The target is a bacterial beta-hydroxyacyl-ACP dehydratase.

Target sequence: MQCVDEITALIPHRPPFLWVDKIVSCTGEMIVTEKHIPDNLEVFQGHFPGNPIMPGVLLCEAIFQSAALLMAKKSDKTSYSDRQLPFLTRISQAKFKKTVLPGDNVQIEVKLIEAVASACYFKGVLKVAGKVAIVVDFACKMTAPPVKE

Starting binder sequence: GLTAKEILLLAAARFASALSGKEGEWTEEDVEEVVAEVDFEFDDDLTPEEQARYVEQFKEELRYALLDR

Predicted complex (target, then binder):
Amino acid sequence: MQCVDEITALIPHRPPFLWVDKIVSCTGEMIVTEKHIPDNLEVFQGHFPGNPIMPGVLLCEAIFQSAALLMAKKSDKTSYSDRQLPFLTRISQAKFKKTVLPGDNVQIEVKLIEAVASACYFKGVLKVAGKVAIVVDFACKMTAPPVKE
Amino acid sequence: GLTAKEILLLAAARFASALSGKEGEWTEEDVEEVVAEVDFEFDDDLTPEEQARYVEQFKEELRYALLDR
């Protein structure tokens, strides 16, 4: 069974806007995921010519998708269409500490800090080679998925 | 599918809106305010020049995604 099959069963995101390759672990209120940064992402042609660097906002998306995976794993629903999904509402802190380059493998750790009604609060950390590259404190609203059919 | 620019727009708009509390039309002032809200806490592997380049690249990323469509 491919790791991507587990992820696409849990959240609705699909290529080219799927930024998680596998779930490494999910215990308690914390998930660890991984993503390999492909050498050939189309975004590198424009960001930046001759100096390809992974855009910081896309790395944040990987963190947000990891939060969605955490909440999906906590749900007893078997289909993402039946689950509530976290929709980003607020970033209270964003720290950028180092660049992420084509070919890097990132490890993402997301912890659910608090859930009150439909609001969920998270801390996300993205690492490259064991060093922190991004820290994001953020809140989501758990919301029904868009109407299907 | 989504183009690389559309992907950056979606991510940048989501980031900027969540950080600033603003929605809608973006201006250069808005981009500057978003950048000012980010904490660039570089580790000791980066020279001051590399740090300044990172900040400027992040700002250009937002400009490209939010202003130059």

All structures and binding effects described here are model predictions, not experimental results.

## Mutant 1: S20T+E41D+F58V

In the starting binder, S20 grazes target R90, E41 forms salt bridges with target K95 and K97, and F58 rests on target V57 and F96. The mutant ranks about level, so the start remains the baseline. D41 keeps both salt bridges, while T20 makes no steady contact and V58 no longer reaches target V57. Opposing effects may cancel.

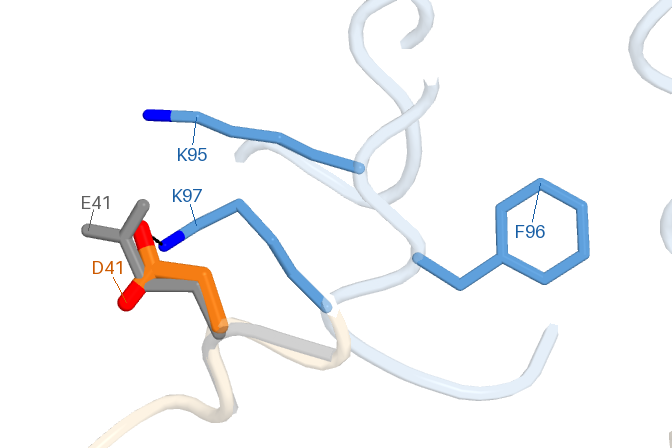
E41D beside target K95, F96 and K97, with the old side chain gray, the new one orange and target residues blue. Only one of the repeated predictions is pictured each time, with dashes for its possible hydrogen bonds; some don't hold up in repeat predictions, and the text doesn't count them.

## Mutant 2: F40W+Y54R+E60R

Binder F40 touches target F96, Y54 lies against target F96, K98 and T99, and E60 just reaches target F48. The combination is computed to be favorable and becomes the baseline. W40 stays on target F96, R60 settles against target F48, and R54 trades some packing for a hydrogen bond to the target K97 backbone. Better coverage of the two target rings may help, but no mutation is isolated.

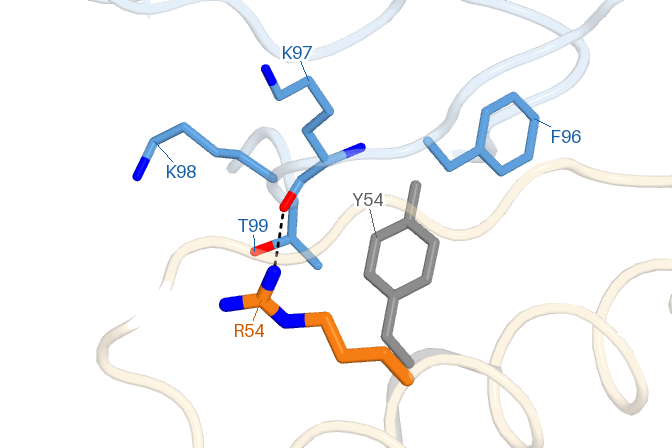
Y54R with target F96, K97, K98 and T99.

## Mutant 3: E41D+R54Y+Q57H

Binder E41 now pairs with target K95 but not K97, R54 bonds to the target K97 backbone, and Q57 contacts target F48. This mutant ranks higher and is carried forward. D41 bridges both lysines, the restored Y54 regains its packing, and H57 meets target I53. The shorter acid may seat the loop better, although it brought no net gain alongside the other changes in mutant 1.

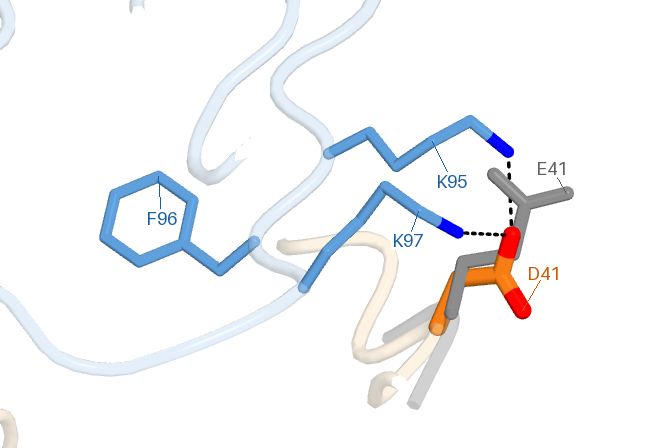
E41D with target K95, F96 and K97.

## Mutant 4: V38I+H57R+F58V

Binder V38 and F58 both contact target F96, F58 also covers target G56 and V57, and H57 touches target I53. The result is a predicted loss, and the baseline stays. I38 and V58 touch only target F96, while R57 reaches target F48 and the I53 backbone. Reduced packing at position 58 may contribute, though mutant 1 carried the same valine without a net cost.

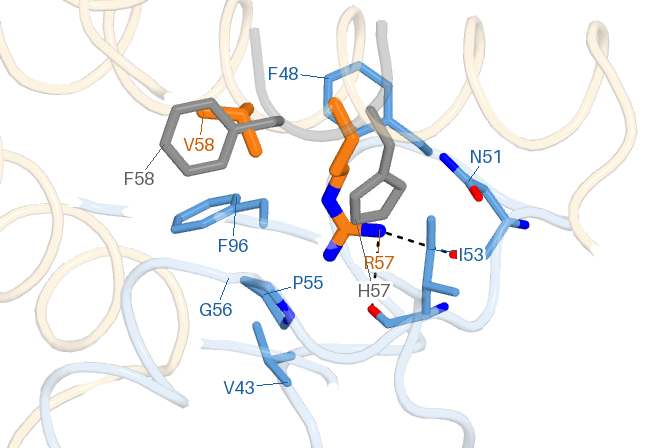
H57R and F58V with target residues including F48, I53, G56 and F96.

## Mutant 5: L2Y+F42E+L46E

In the binder's loops, L2 touches target P16, F42 brushes target F96 and K97, and L46 leans on target K98. The mutant is predicted to bind worse and is dropped. Y2 and E46 make only marginal contacts, and E42 has no steady one. Neither glutamate pairs with the nearby lysines, suggesting that negative charge alone cannot replace packing.

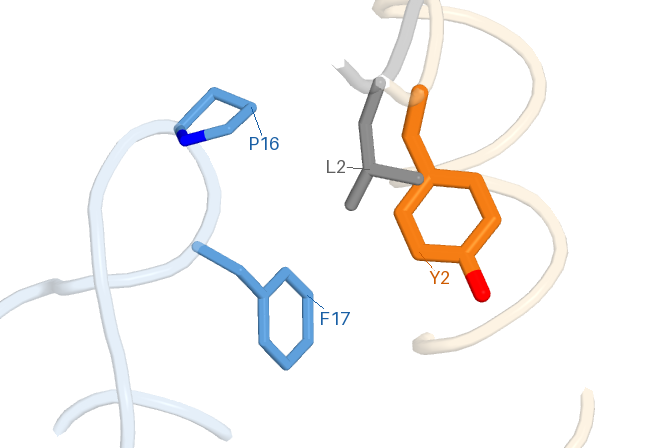
L2Y with target P16 and F17.

## Mutant 6: R14K+A18H+L62Y

On binder helix 1, R14 pairs with target E61, and A18 sits against target L88, R90 and I91. On helix 3, L62 skims target V57. A large predicted loss leaves the baseline unchanged. K14 keeps the salt bridge, and H18 and Y62 add contacts, so the contacts do not readily explain the result. The larger rings may crowd the interface.

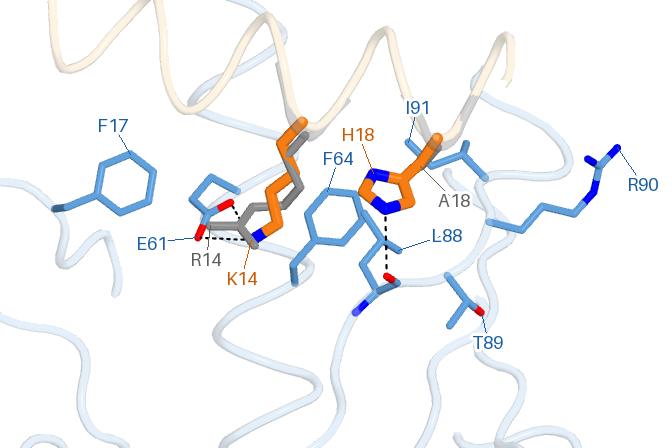
A18H and R14K with target E61, F64 and L88 to I91.

## Mutant 7: L2A+D41M+L46S

Binder L2 contacts target P16, D41 bridges target K95 and K97, and L46 touches target K98. This mutant ranks far lower and is discarded. M41 lies along both lysines but cannot pair with their charges, while A2 and S46 give up the leucines' packing. Both kinds of loss plausibly matter.

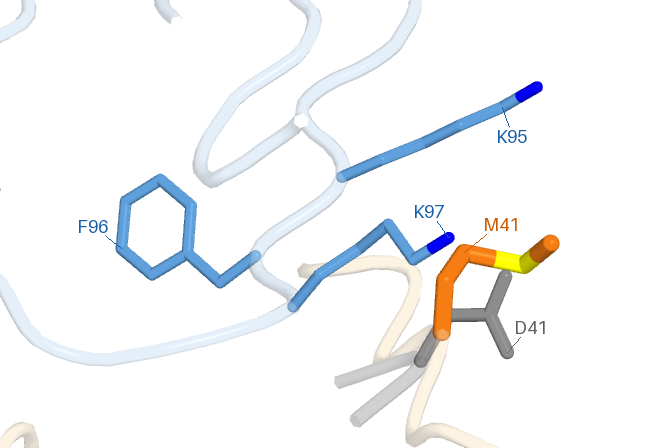
D41M with target K95, F96 and K97.

## Mutant 8: D43S+F58Y+L62Q

Binder D43 shares a backbone hydrogen bond with target K97, F58 covers target G56, V57 and F96, and L62 lightly touches target V57. The set is computed to be strongly unfavorable and is not kept. S43 and Q62 have no lasting contacts, and Y58 retains only target V57. The added hydroxyl and amide may suit these nonpolar surroundings poorly.

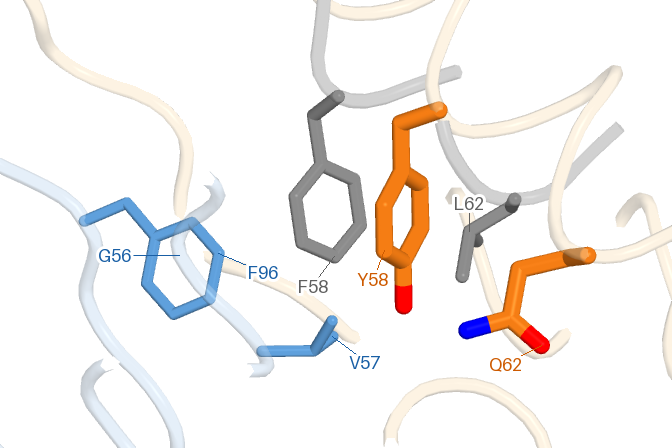
F58Y and L62Q with target G56, V57 and F96.

## Mutant 9: L8T+F15L+V38I

Binder L8 lies on target V43, P55 and L58, while F15 nestles among target V57, C60, I91, A94 and F96. Binder V38 also touches that F96. The mutant is predicted to bind much worse, so the baseline holds. T8 scarcely reaches the target, and L15 gains target F64 but loses A94 and F96. Although I38 contacts those last two, the smaller helix residues probably underfill the hydrophobic surface.

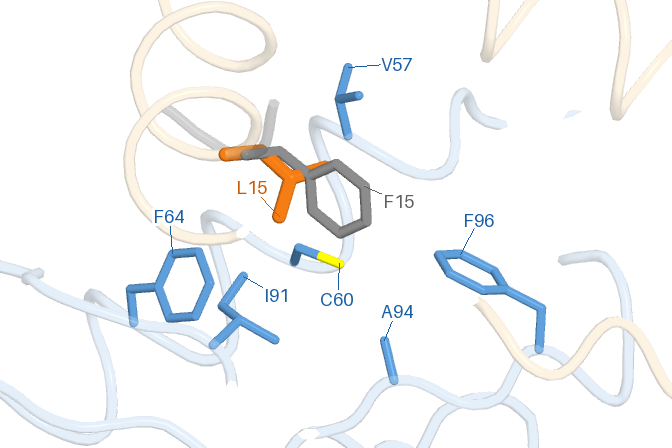
F15L with target V57, C60, F64, I91, A94 and F96.

## Mutant 10: R14K+E25P+D44P

Binder R14 pairs with target E61 and touches target F64 and L88, whereas loop residues E25 and D44 have no steady target contact. The outcome is a predicted gain, making this the baseline. K14 keeps those interactions and adds packing against target E61, and binder D43 gains a salt bridge to target K131. The prolines stay off the target and may stiffen their loops. The result also suggests that R14K was not the main problem in mutant 6.

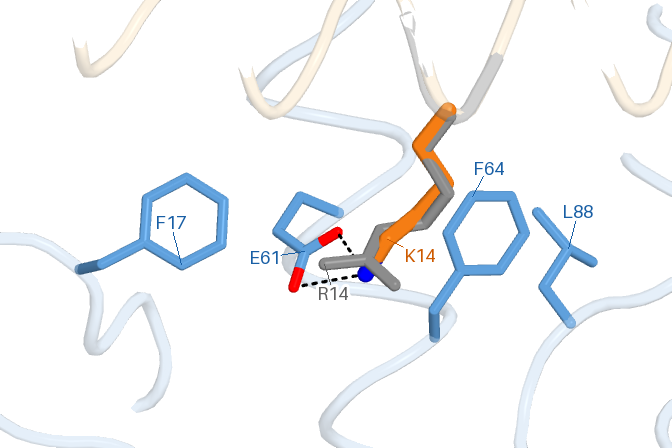
R14K with target F17, E61, F64 and L88.

## Mutant 11: L19F+D41Y+Y54M

Binder L19 touches target I91, D41 pairs with target K95 and K97, and Y54 spans target F96, K98 and T99. The mutant ranks far lower and is set aside. F19 and M54 keep much of the packing, but Y41 loses both salt bridges and its backbone hydrogen bonds. As in mutant 7, removing this acid is a likely cost.

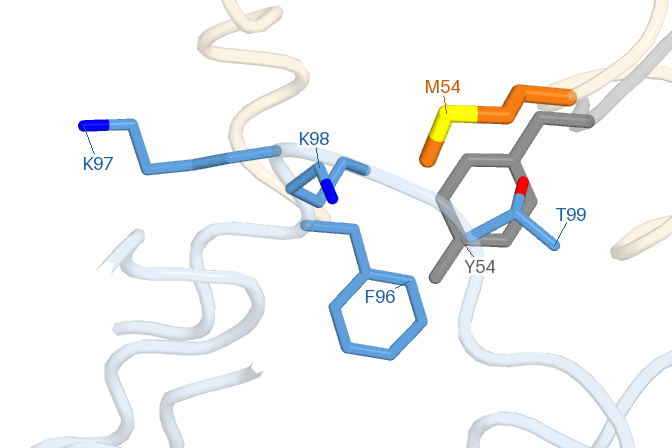
Y54M with target F96, K97, K98 and T99.

## Mutant 12: K14I+R60E+L62Y

Binder K14 forms a salt bridge with target E61, R60 rests on target F48, and L62 grazes target V57. The predicted loss is large, and nothing is carried forward. E60 still touches target F48 and Y62 presses on target V57, but I14 hardly meets the target. Leaving the target glutamate unpaired may be costly, and L62Y, shared with mutant 6, is also suspect.

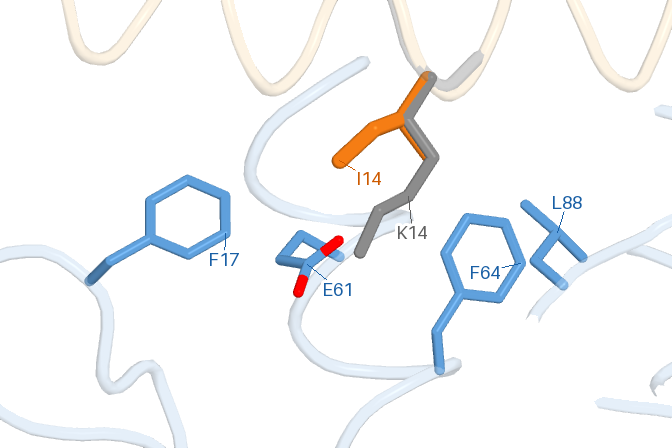
K14I with target F17, E61, F64 and L88.

## Mutant 13: A4I+F15L+L19A

Along binder helix 1, A4 contacts target E42 and V43, F15 fills the space between target V57, I91 and F96, and L19 touches target I91. These mutations are computed to be highly unfavorable, and the baseline stands. I4 keeps the same partners, but L15 loses target C60, A94 and F96, and A19 falls out of contact. Too little hydrophobic bulk is again the likely reason.

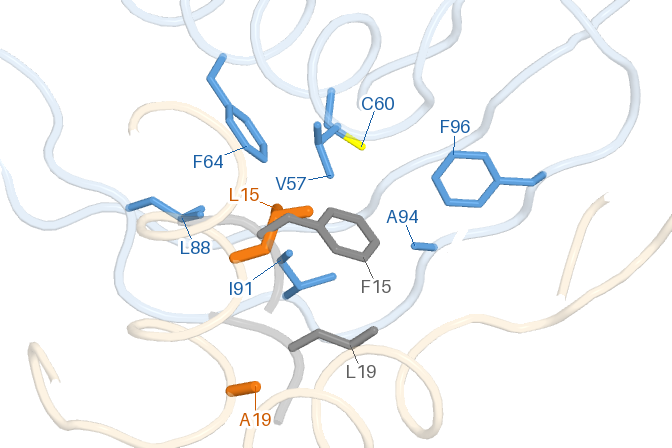
F15L and L19A with target residues including V57, C60, I91, A94 and F96.

## Mutant 14: L8Y+L19F+E61R

Binder L8 contacts target V43, P55 and L58, L19 meets target I91, and binder E61 lies against target F48 and P55. Predicted binding is much worse, so the mutant is dropped. Y8 exchanges target V43 and L58 for V57, F19 adds target A94, and R61 moves to target H47. Other helix 1 contacts disappear too, suggesting that the bulkier residues displace the helix.

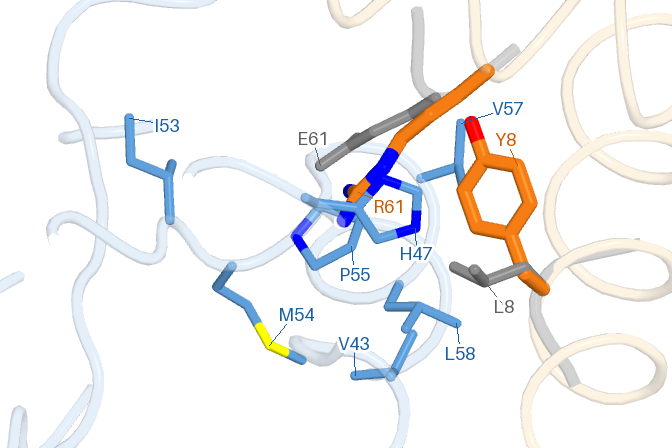
E61R and L8Y with target residues including V43, H47, P55, V57 and L58.

## Mutant 15: K14I+V38P+E61D

Binder K14 pairs with target E61, V38 touches target F96, and the binder's own E61 contacts target F48 and P55. The mutant ranks far below the baseline and is not kept. I14 contacts target F17 and F64 without a salt bridge, P38 adds target A94, and D61 bonds to target H47. Both salt bridges to target K131 also vanish, so lost charge pairing is a plausible cause.

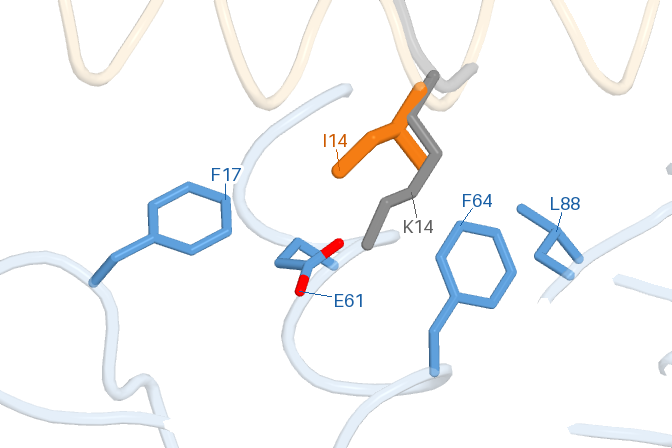
K14I with target F17, E61, F64 and L88.

## Mutant 16: L8K+F15M+F42R

Binder L8 and F15 occupy the hydrophobic patches around target L58 and V57, while F42 brushes target F96 and K97. A large predicted loss follows, and the baseline stays. K8 loses target L58, M15 loses target A94, and R42 has no steady contact. Binder D41 and D43 also lose bonds to the target. Positive charge probably suits neither the nonpolar patch nor the lysine-rich stretch.

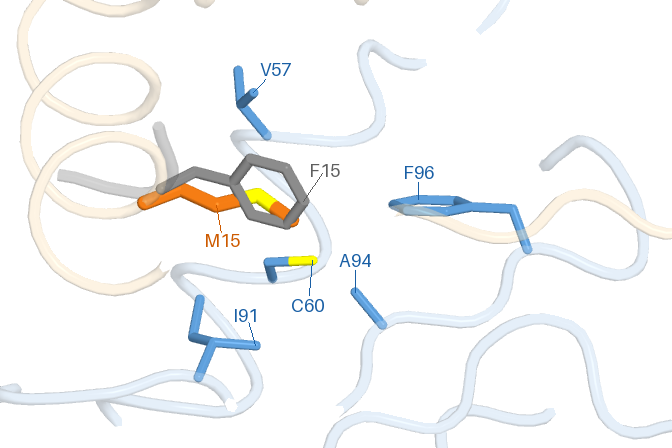
F15M with target V57, C60, I91, A94 and F96.

## Mutant 17: D41A+D43N+F58M

Binder D41 pairs with target K95 and K97, D43 pairs with target K131, and F58 rests on target V57 and F96. The mutant is predicted to bind far worse and is discarded. N43 keeps a backbone bond to target K97, but all three salt bridges are gone, and M58 touches only target F96. Neutralizing the loop's two acids is the likeliest explanation.

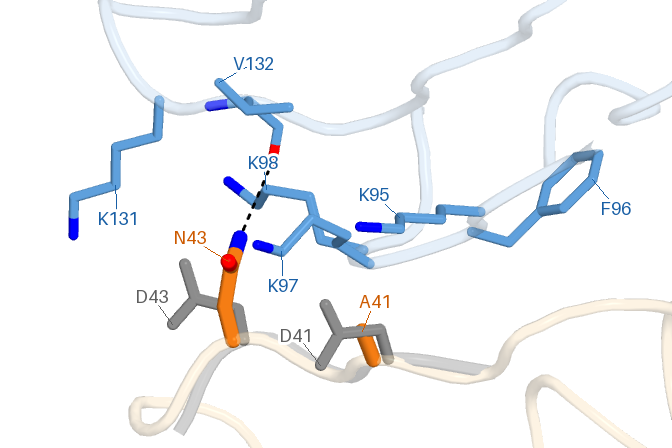
D41A and D43N with target K95 to K98, K131 and V132.

## Mutant 18: K14R+V38I+H57E

Binder K14 contacts target E61, F64 and L88, V38 touches target F96, and H57 lies against target F48 and I53. The combination is computed to be unfavorable and is not adopted. Each new residue keeps the same partners, so their contacts do not explain the loss. Binder D41 does lose its backbone bond to target F96, hinting at a shifted loop.

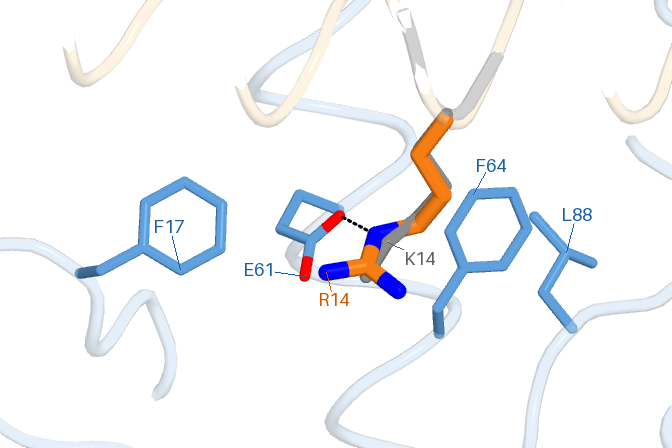
K14R with target F17, E61, F64 and L88.

## Mutant 19: L8F+V38A+L46I

Binder L8 sits on target V43, P55 and L58, V38 on target F96, and L46 on target K98. The mutant ranks lower, leaving the baseline in place. A38 and I46 keep their partners, but F8 leaves target V43 and L58 for F44 and F48. Binder L2, A4 and I7 each lose a contact, perhaps because the ring shifts the start of helix 1.

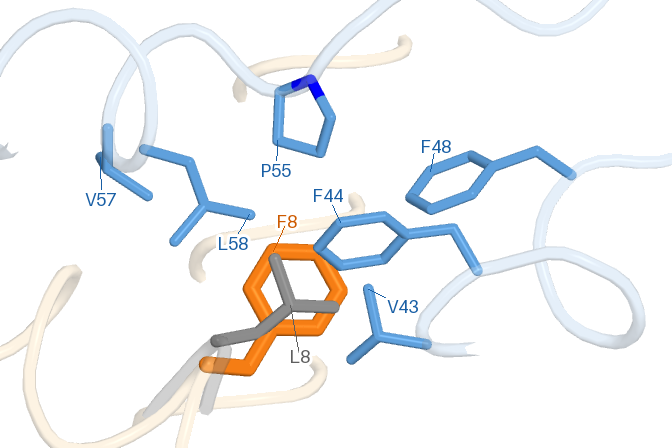
L8F with target V43, F44, F48, P55, V57 and L58.

## Final design and what the predictions favor

The best design is mutant 10, which ranks far higher than the start and has a confidently predicted interface. Relative to the start, it carries R14K+E25P+F40W+E41D+D44P+Q57H+E60R.

Final binder sequence: GLTAKEILLLAAAKFASALSGKEGPWTEEDVEEVVAEVDWDFDPDLTPEEQARYVEHFKRELRYALLDR

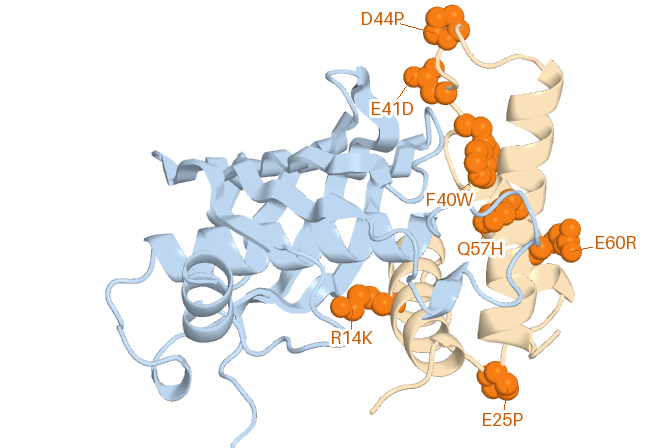
The final complex, with the target pale blue, the binder pale orange and side chains that differ from the start as orange spheres.

Every mutant combines three mutations, so preferences at single positions are inferences. On binder helix 1, the predictions favor a closely fitted hydrophobic face: leucine at 8 against target V43, P55 and L58, phenylalanine at 15 between target V57, I91 and F96, and alanine at 18 and leucine at 19 beside target I91. Position 14 does best with a positive side chain paired with target E61.

In the binder loop, they favor backbone hydrogen bonds to target A94, F96 and K97, with acids at 41, 43 and 45 facing target K95, K97 and K131. Binder V38, W40, Y54 and F58 surround target F96 with nonpolar surface, while binder H57 and R60 cover target F48. Prolines are accepted at 25 and 44, which stay off the target.

The predictions argue against removing the charge at binder position 14 or 41, shrinking F15, replacing L8 with a polar or aromatic residue, and placing a bulky ring at 18 or 62.